# Substitutions in a minibinder against a MuDR transposase domain protein

The target was a transposase MuDR plant domain-containing protein from the grass subfamily Pooideae. The sequence used may represent one domain of it.

Target sequence: MEDQLEGEEKQWGYDSSDEDYSYDEDSDGHMVRRKSQYPRYNNDSEIPHFALTMVFRSKNQLVKALKKYGIVTKKSIVFLKSESNRVRAKCGWPGCPWLIYGAKTSRTSRFQIITFNDEHHCAQNRENRLVTAKVIAERYEHFILANPMWKIESMKATVLQDMFADVSTSKCKHAKKLVMDKLRAGMKNE

The site lay across several strands and their adjoining loops. The target's strands offered nonpolar and aromatic side chains (Leu99, Tyr101, Ile114) among polar and charged ones (Arg88, Thr105, Thr115, Asn117). Its loops contributed Tyr38, Pro94 to Pro97, Ser106 to Thr108, and Glu119.

The starting design was a helical minibinder of 64 residues: HETEEEAEAREIRDMAIDDLLQEFSEARQSAIRALEKLGNYELVAAYIGQMEAILRLLRKAISQ

Backbone model:
Amino acid sequence: MEDQLEGEEKQWGYDSSDEDYSYDEDSDGHMVRRKSQYPRYNNDSEIPHFALTMVFRSKNQLVKALKKYGIVTKKSIVFLKSESNRVRAKCGWPGCPWLIYGAKTSRTSRFQIITFNDEHHCAQNRENRLVTAKVIAERYEHFILANPMWKIESMKATVLQDMFADVSTSKCKHAKKLVMDKLRAGMKNE
Amino acid sequence: HETEEEAEAREIRDMAIDDLLQEFSEARQSAIRALEKLGNYELVAAYIGQMEAILRLLRKAISQ
């Protein structure tokens, strides 16, 4: 009866039988059950959505959501704090006001968004710190091995087109070195 | 006597205020660096915009 699964997301279909309730204490000290007033994060969304007061099952869920958000929206998300009881993240673009702070409250082990500014003042981030030499090496390993004469300029253009990141010559050289070092290490383990 | 719920709400508000004050200080220092070391007025303006956003969030947090 209570489960009205009507043509929507999976949030009704998975249904733990107690997901929408919290407990409160009235003026007489009695515990009363009432429906939760806080939105819950939709873990199945293709684009993570955040809102002030939103509840996450755990720190790990919040951190994974923020990383997914940065990848999907092509924003540089920087973690200022990532501790057992708090997470602080902001957009890494200089002067961008986007920020999000989550904390574990004293009443539950769940995390809740307690500060959120959803406004970006930045271009799509082409200086993405998540695109490291290691990431480049892993993504293009086979191409680097098959094309030893691949020019750095072409490599930079490919990374920009594929990953929306403007990477330095030094980073590209480092990625090629990582691939070649891996190859040499494999040849020595005979 | 303060209820558990009232204490939790106060703790949340205090954490948000402390966080925002720290972010304001960092944005201010970044603006100073952008002016003094880089001479980059466009970047200074961006950090000022960030400080404005932080102030709005502070007012919201205090008024709760």

All structures were computed, and every statement about binding came from a prediction of the interface rather than a measurement. Each candidate was made from the running best, initially the starting design, which could not be placed reliably on the target.

## L57Y

Replacing Leu57 in the binder's second helix with tyrosine gave a poorer predicted binder than the starting design. The substitution introduced a larger, aromatic side chain, but neither design had a dependable placement from which to read contacts.

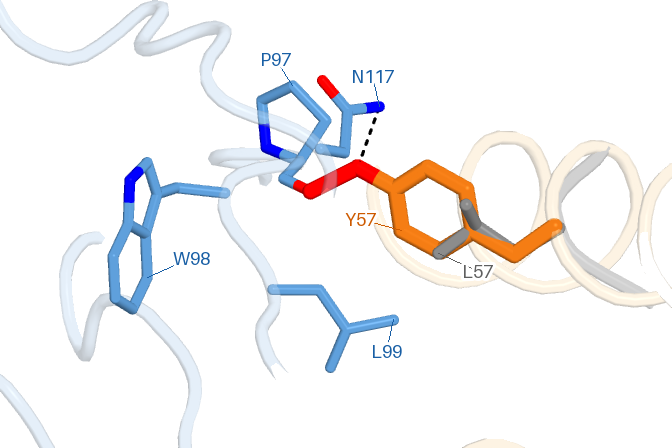
L57Y near target Leu99 and Asn117, with the old binder overlaid on the new pose, the old side chain in gray, the new one in orange and target residues in blue. Each close-up shows one of several predicted models, with close polar atoms joined by dashes; only those that persist from model to model count as bonds in the text.

## A46N

A46N, also in helix 2, left predicted binding about the same. Exchanging a methyl group for a polar amide did not settle the binder's position, and the substitution was not kept.

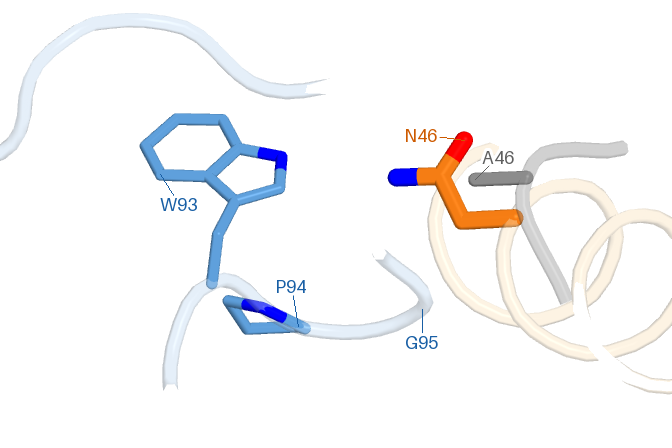
A46N beside target Trp93, Pro94 and Gly95.

## A16I

The calculation disfavored A16I, which put a bulkier, branched side chain in helix 1. The binding geometry remained uncertain, so contacts could not explain the result.

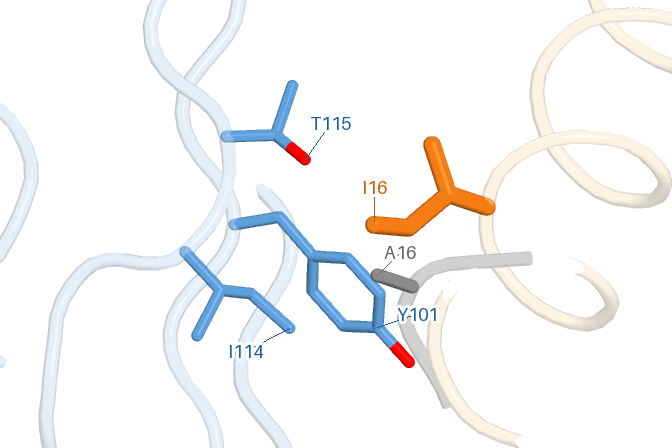
A16I with target Tyr101, Ile114 and Thr115.

## L57E

With glutamate in place of Leu57, the binder was predicted to bind more weakly. Neither an acid nor an aromatic ring had matched leucine here, although without a reliable complex the reason was unclear. The starting design remained the running best.

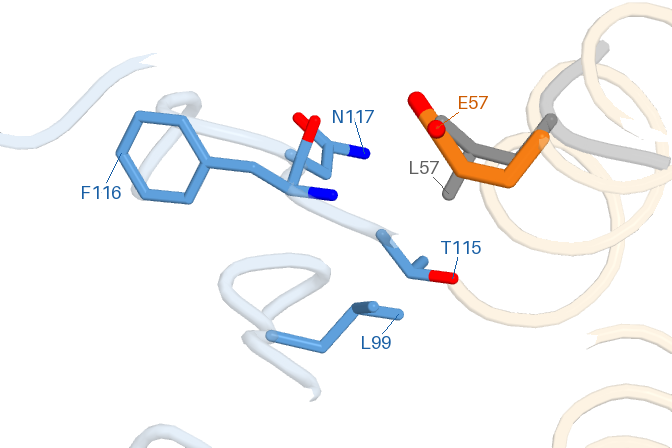
L57E with target Leu99, Thr115, Phe116 and Asn117.

## A53S/K60E

The double substitution A53S/K60E in helix 2 made a better predicted binder and became the running best. Unlike its parent, it could be placed on the target with confidence. Binder Ser53 only grazed target Pro97, Asn117 and Glu119, while binder Glu60 made no persistent contact.

Serine added a hydroxyl near polar groups, and the charge reversal may have suited a site bearing several basic residues. Both explanations were tentative, and neither substitution was tested alone.

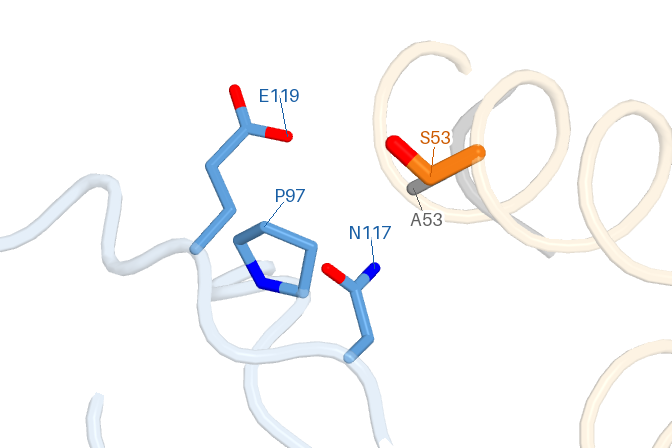
A53S with target Pro97, Asn117 and Glu119.

## M15S/Y47N

M15S/Y47N was predicted to bind far more weakly than the new running best. Binder Met15, in helix 1, had rested against target Ile114, and binder Tyr47, in helix 2, against target Pro94 and Gly95. With smaller, polar residues at both positions, the candidate had no reliable placement. Lost nonpolar packing was a plausible cause, but the two effects could not be separated.

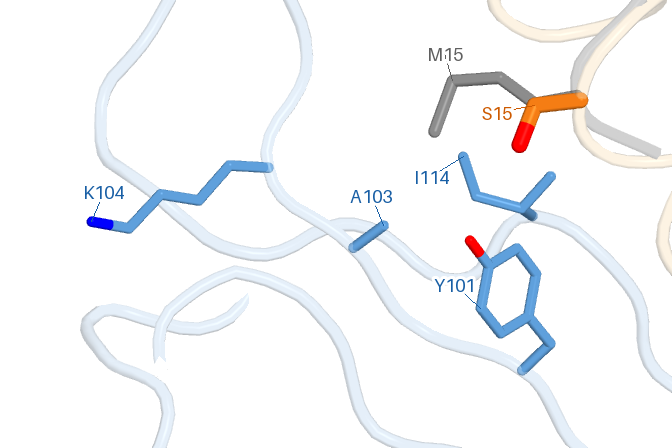
M15S overlaid on the earlier design's pose, with target Tyr101, Ala103 and Ile114.

## E8Y/Y47Q

The pair E8Y/Y47Q was strongly disfavored by the calculation. In the running best, Glu8 of helix 1 lay against target Arg107 and formed a salt bridge with it. Tyrosine removed that negative charge, while glutamine at binder position 47 removed the ring that had met target Pro94 and Gly95. The placement became uncertain, and either change could have been responsible.

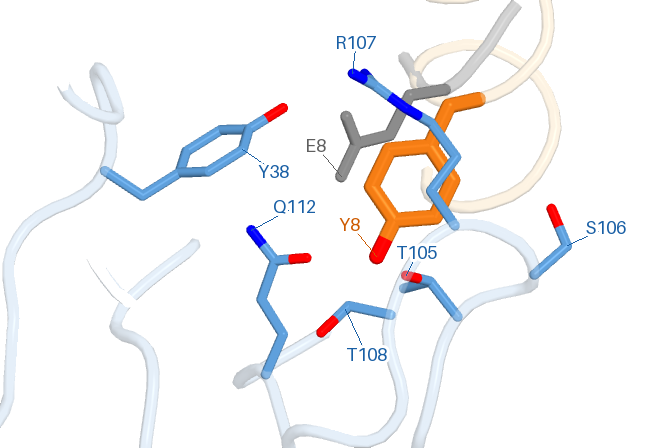
E8Y overlaid on the earlier design's pose, with target residues including Tyr38 and Arg107.

## E5S/I54Q

Combining E5S in helix 1 with I54Q in helix 2 produced a much poorer predicted binder. Binder Glu5 had only brushed target Gln37 and Arg107, and binder Ile54 had made marginal contact with target Leu99, yet the candidate lost its defined placement. Such light contacts did not explain so large an effect. Lost charge or disturbed packing between the binder's helices might have contributed.

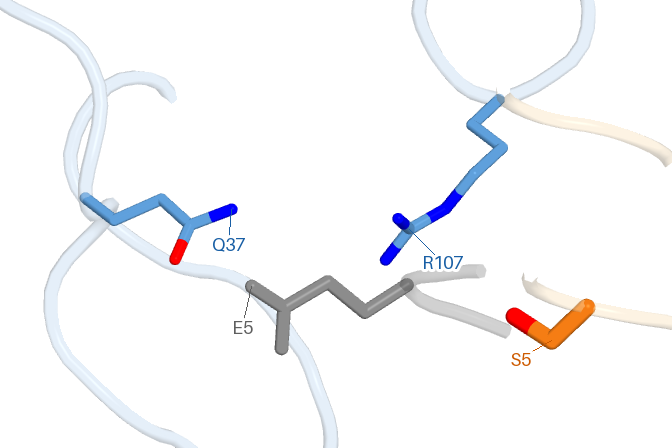
E5S overlaid on the earlier design's pose, with target Gln37 and Arg107.

## R56K

The calculation was essentially indifferent to R56K in helix 2. Binder Arg56 had lightly touched target Glu119, whereas lysine kept the positive charge but had no consistent partner. That light contact apparently mattered little, and arginine was retained.

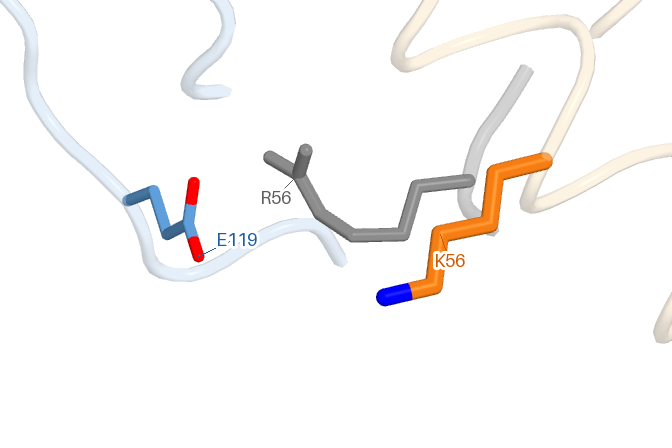
R56K with target Glu119.

## Q22Y

Q22Y in helix 1 was predicted to bind about as tightly as the running best. Binder Gln22 had leaned against target Arg88 and hydrogen-bonded to it, and tyrosine preserved only the packing. Either the hydrogen bond contributed little or the ring compensated for it. The substitution was not carried forward.

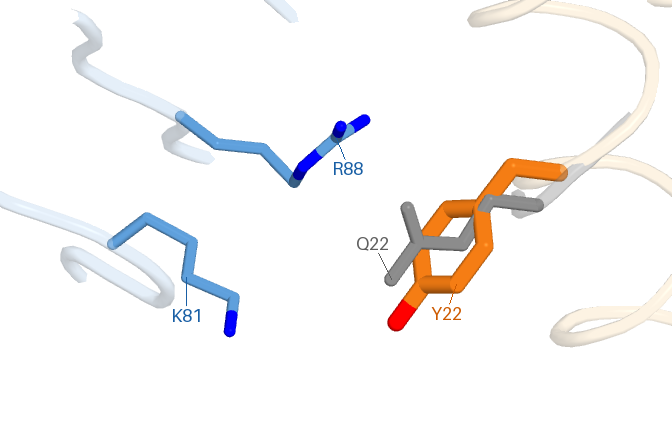
Q22Y with target Lys81 and Arg88.

## I12F/Y47L

Together, I12F and Y47L were predicted to weaken binding greatly. Binder Ile12, in helix 1, had nestled against target Thr105 and Ile114, but the candidate could not be positioned with confidence. Phenylalanine may have been too bulky there, or leucine may have been a poor replacement for the ring beside target Pro94 and Gly95. The pair could not distinguish these possibilities.

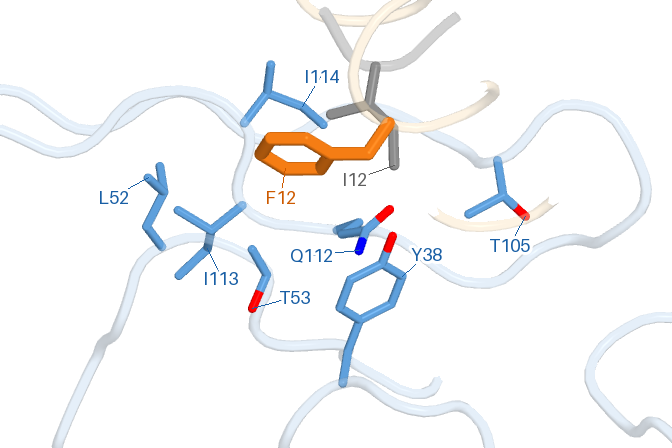
I12F among target residues including Tyr38, Thr105 and Ile114.

## Y47I

Y47I alone gave a far poorer predicted binder. Where binder Tyr47 had lain against target Pro94 and Gly95, isoleucine left no dependable complex. Proline and glycine present a shallow surface that a flat ring can cover well, and a branched aliphatic group probably could not do the same. Loss of the ring could also account for the candidates carrying asparagine, glutamine or leucine here, so their accompanying substitutions could not be judged individually.

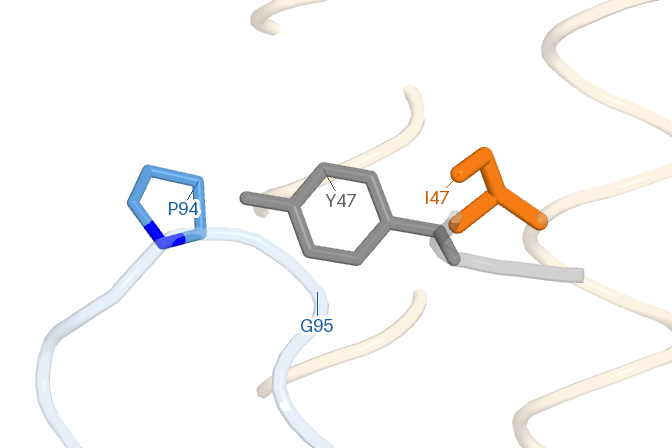
Y47I overlaid on the earlier design's pose, with target Pro94 and Gly95.

## D19H

D19H in helix 1 was predicted to strengthen binding and joined A53S/K60E in the running best. Binder Asp19 had formed a salt bridge with target Arg88, contacted Tyr101 and Thr115, and hydrogen-bonded to Thr115. Histidine kept the Tyr101 and Thr115 interactions and lay against Arg88 without the salt bridge.

Elsewhere, binder Glu26 gained a salt bridge to target Arg88, binder Gln22 lost its hydrogen bond to that arginine, and binder Ser53 gained one to target Asn117. The benefit may have come from adding a ring while another acid took over the charge pairing.

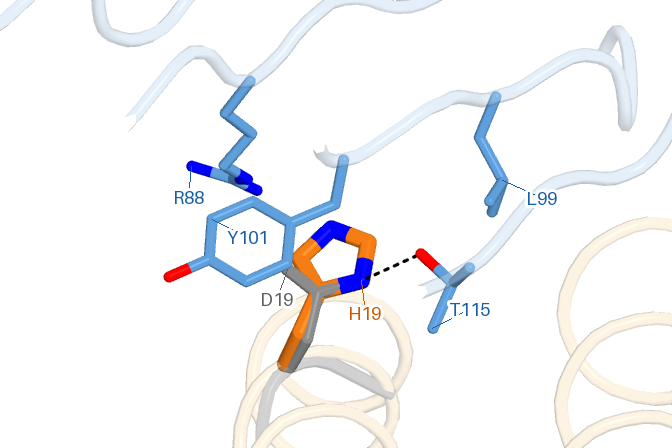
D19H with target Arg88, Leu99, Tyr101 and Thr115.

## V44A

Trimming a helix 2 side chain by V44A made no appreciable difference to predicted binding. Neither valine nor alanine engaged the target consistently, in keeping with the neutral result. The running best kept Val44.

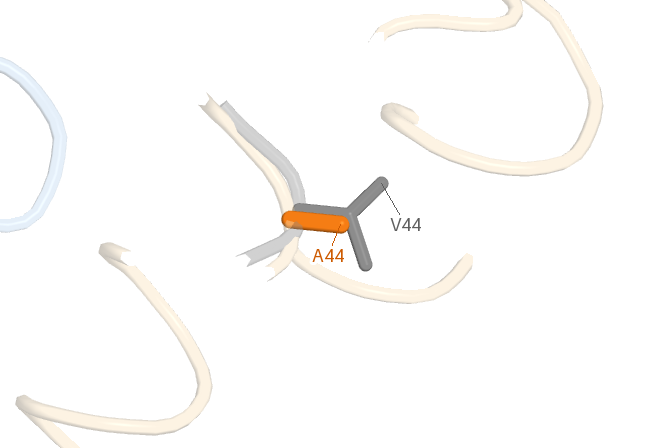
V44A, with no target residue near enough to draw.

## R33Y

The candidate carrying R33Y in helix 1 was predicted to bind more tightly and became the running best. Neither side chain had a lasting contact with the target, and the hydrogen bond from binder Ser53 to target Asn117 disappeared, so the contacts did not explain the gain. Removing a positive charge might have helped indirectly.

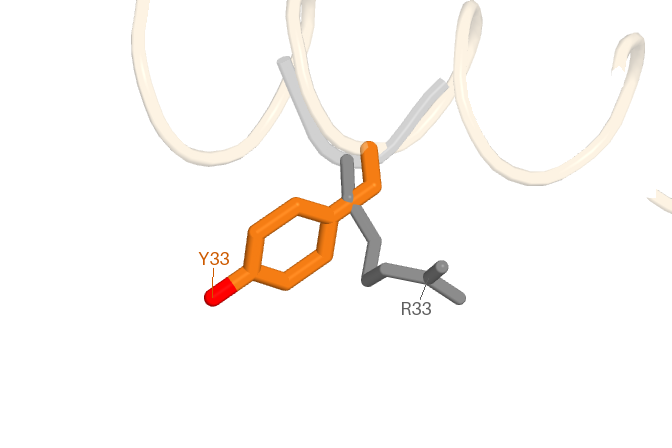
R33Y, with no target residue near enough to draw.

## Q50V

Q50V in helix 2 was heavily disfavored by the calculation. Binder Gln50 had sat against target Gly95 and hydrogen-bonded to the backbone of Cys96, whereas the valine candidate had no trustworthy placement. Valine lacks both the reach and the amide for that bond and is less suited to a helix, any of which could have mattered.

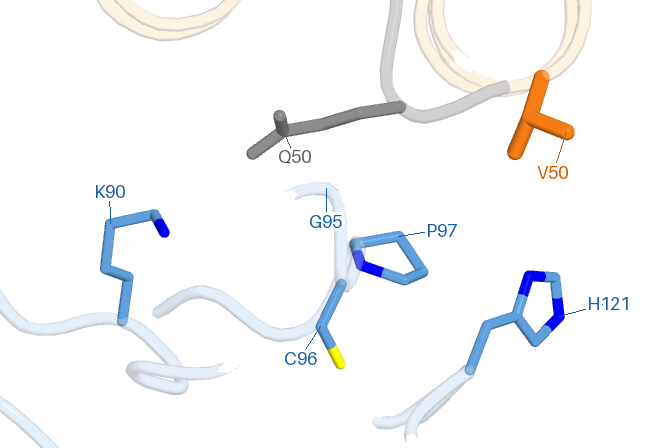
Q50V overlaid on the earlier design's pose, with target residues including Gly95, Cys96 and Pro97.

## D19H/R33Y/A53S/K60E

The best design overall carried D19H/R33Y/A53S/K60E. It was a far better predicted binder than the starting design, and its interface was modelled with confidence.

Final sequence: HETEEEAEAREIRDMAIDHLLQEFSEARQSAIYALEKLGNYELVAAYIGQMESILRLLREAISQ

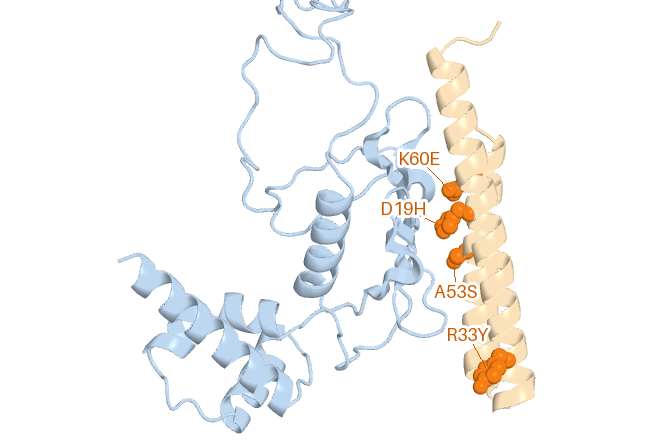
The final complex, with the target in pale blue, the binder in pale orange and the side chains changed from the start as orange spheres.

## What the predictions favored

The clearest preferences lay at the target's Pro94 to Cys96 loop. There the predictions favored an aromatic ring at binder position 47 and a long, hydrogen-bonding amide at position 50. On the strands, they favored histidine over aspartate at binder position 19, against target Arg88, Tyr101 and Thr115, with binder Glu23 and Glu26 pairing with the arginine.

The final model also placed nonpolar binder residues along the strands: Ile12 and Met15 on target Ile114, Leu20 on Thr115, and Leu57 on Asn117. Binder Glu4, Glu8 and Glu11 met the target's Thr105 to Arg107 segment, and binder Arg56 formed a salt bridge with target Glu119. Most of these positions were never tested singly.

Ser53 with Glu60, and then Tyr33, were favored despite little or no direct contact. The changes most clearly to avoid, according to the predictions, were replacing binder Tyr47 or Gln50 with a branched aliphatic residue. Every pair that removed Tyr47 was also strongly disfavored, as was E5S/I54Q.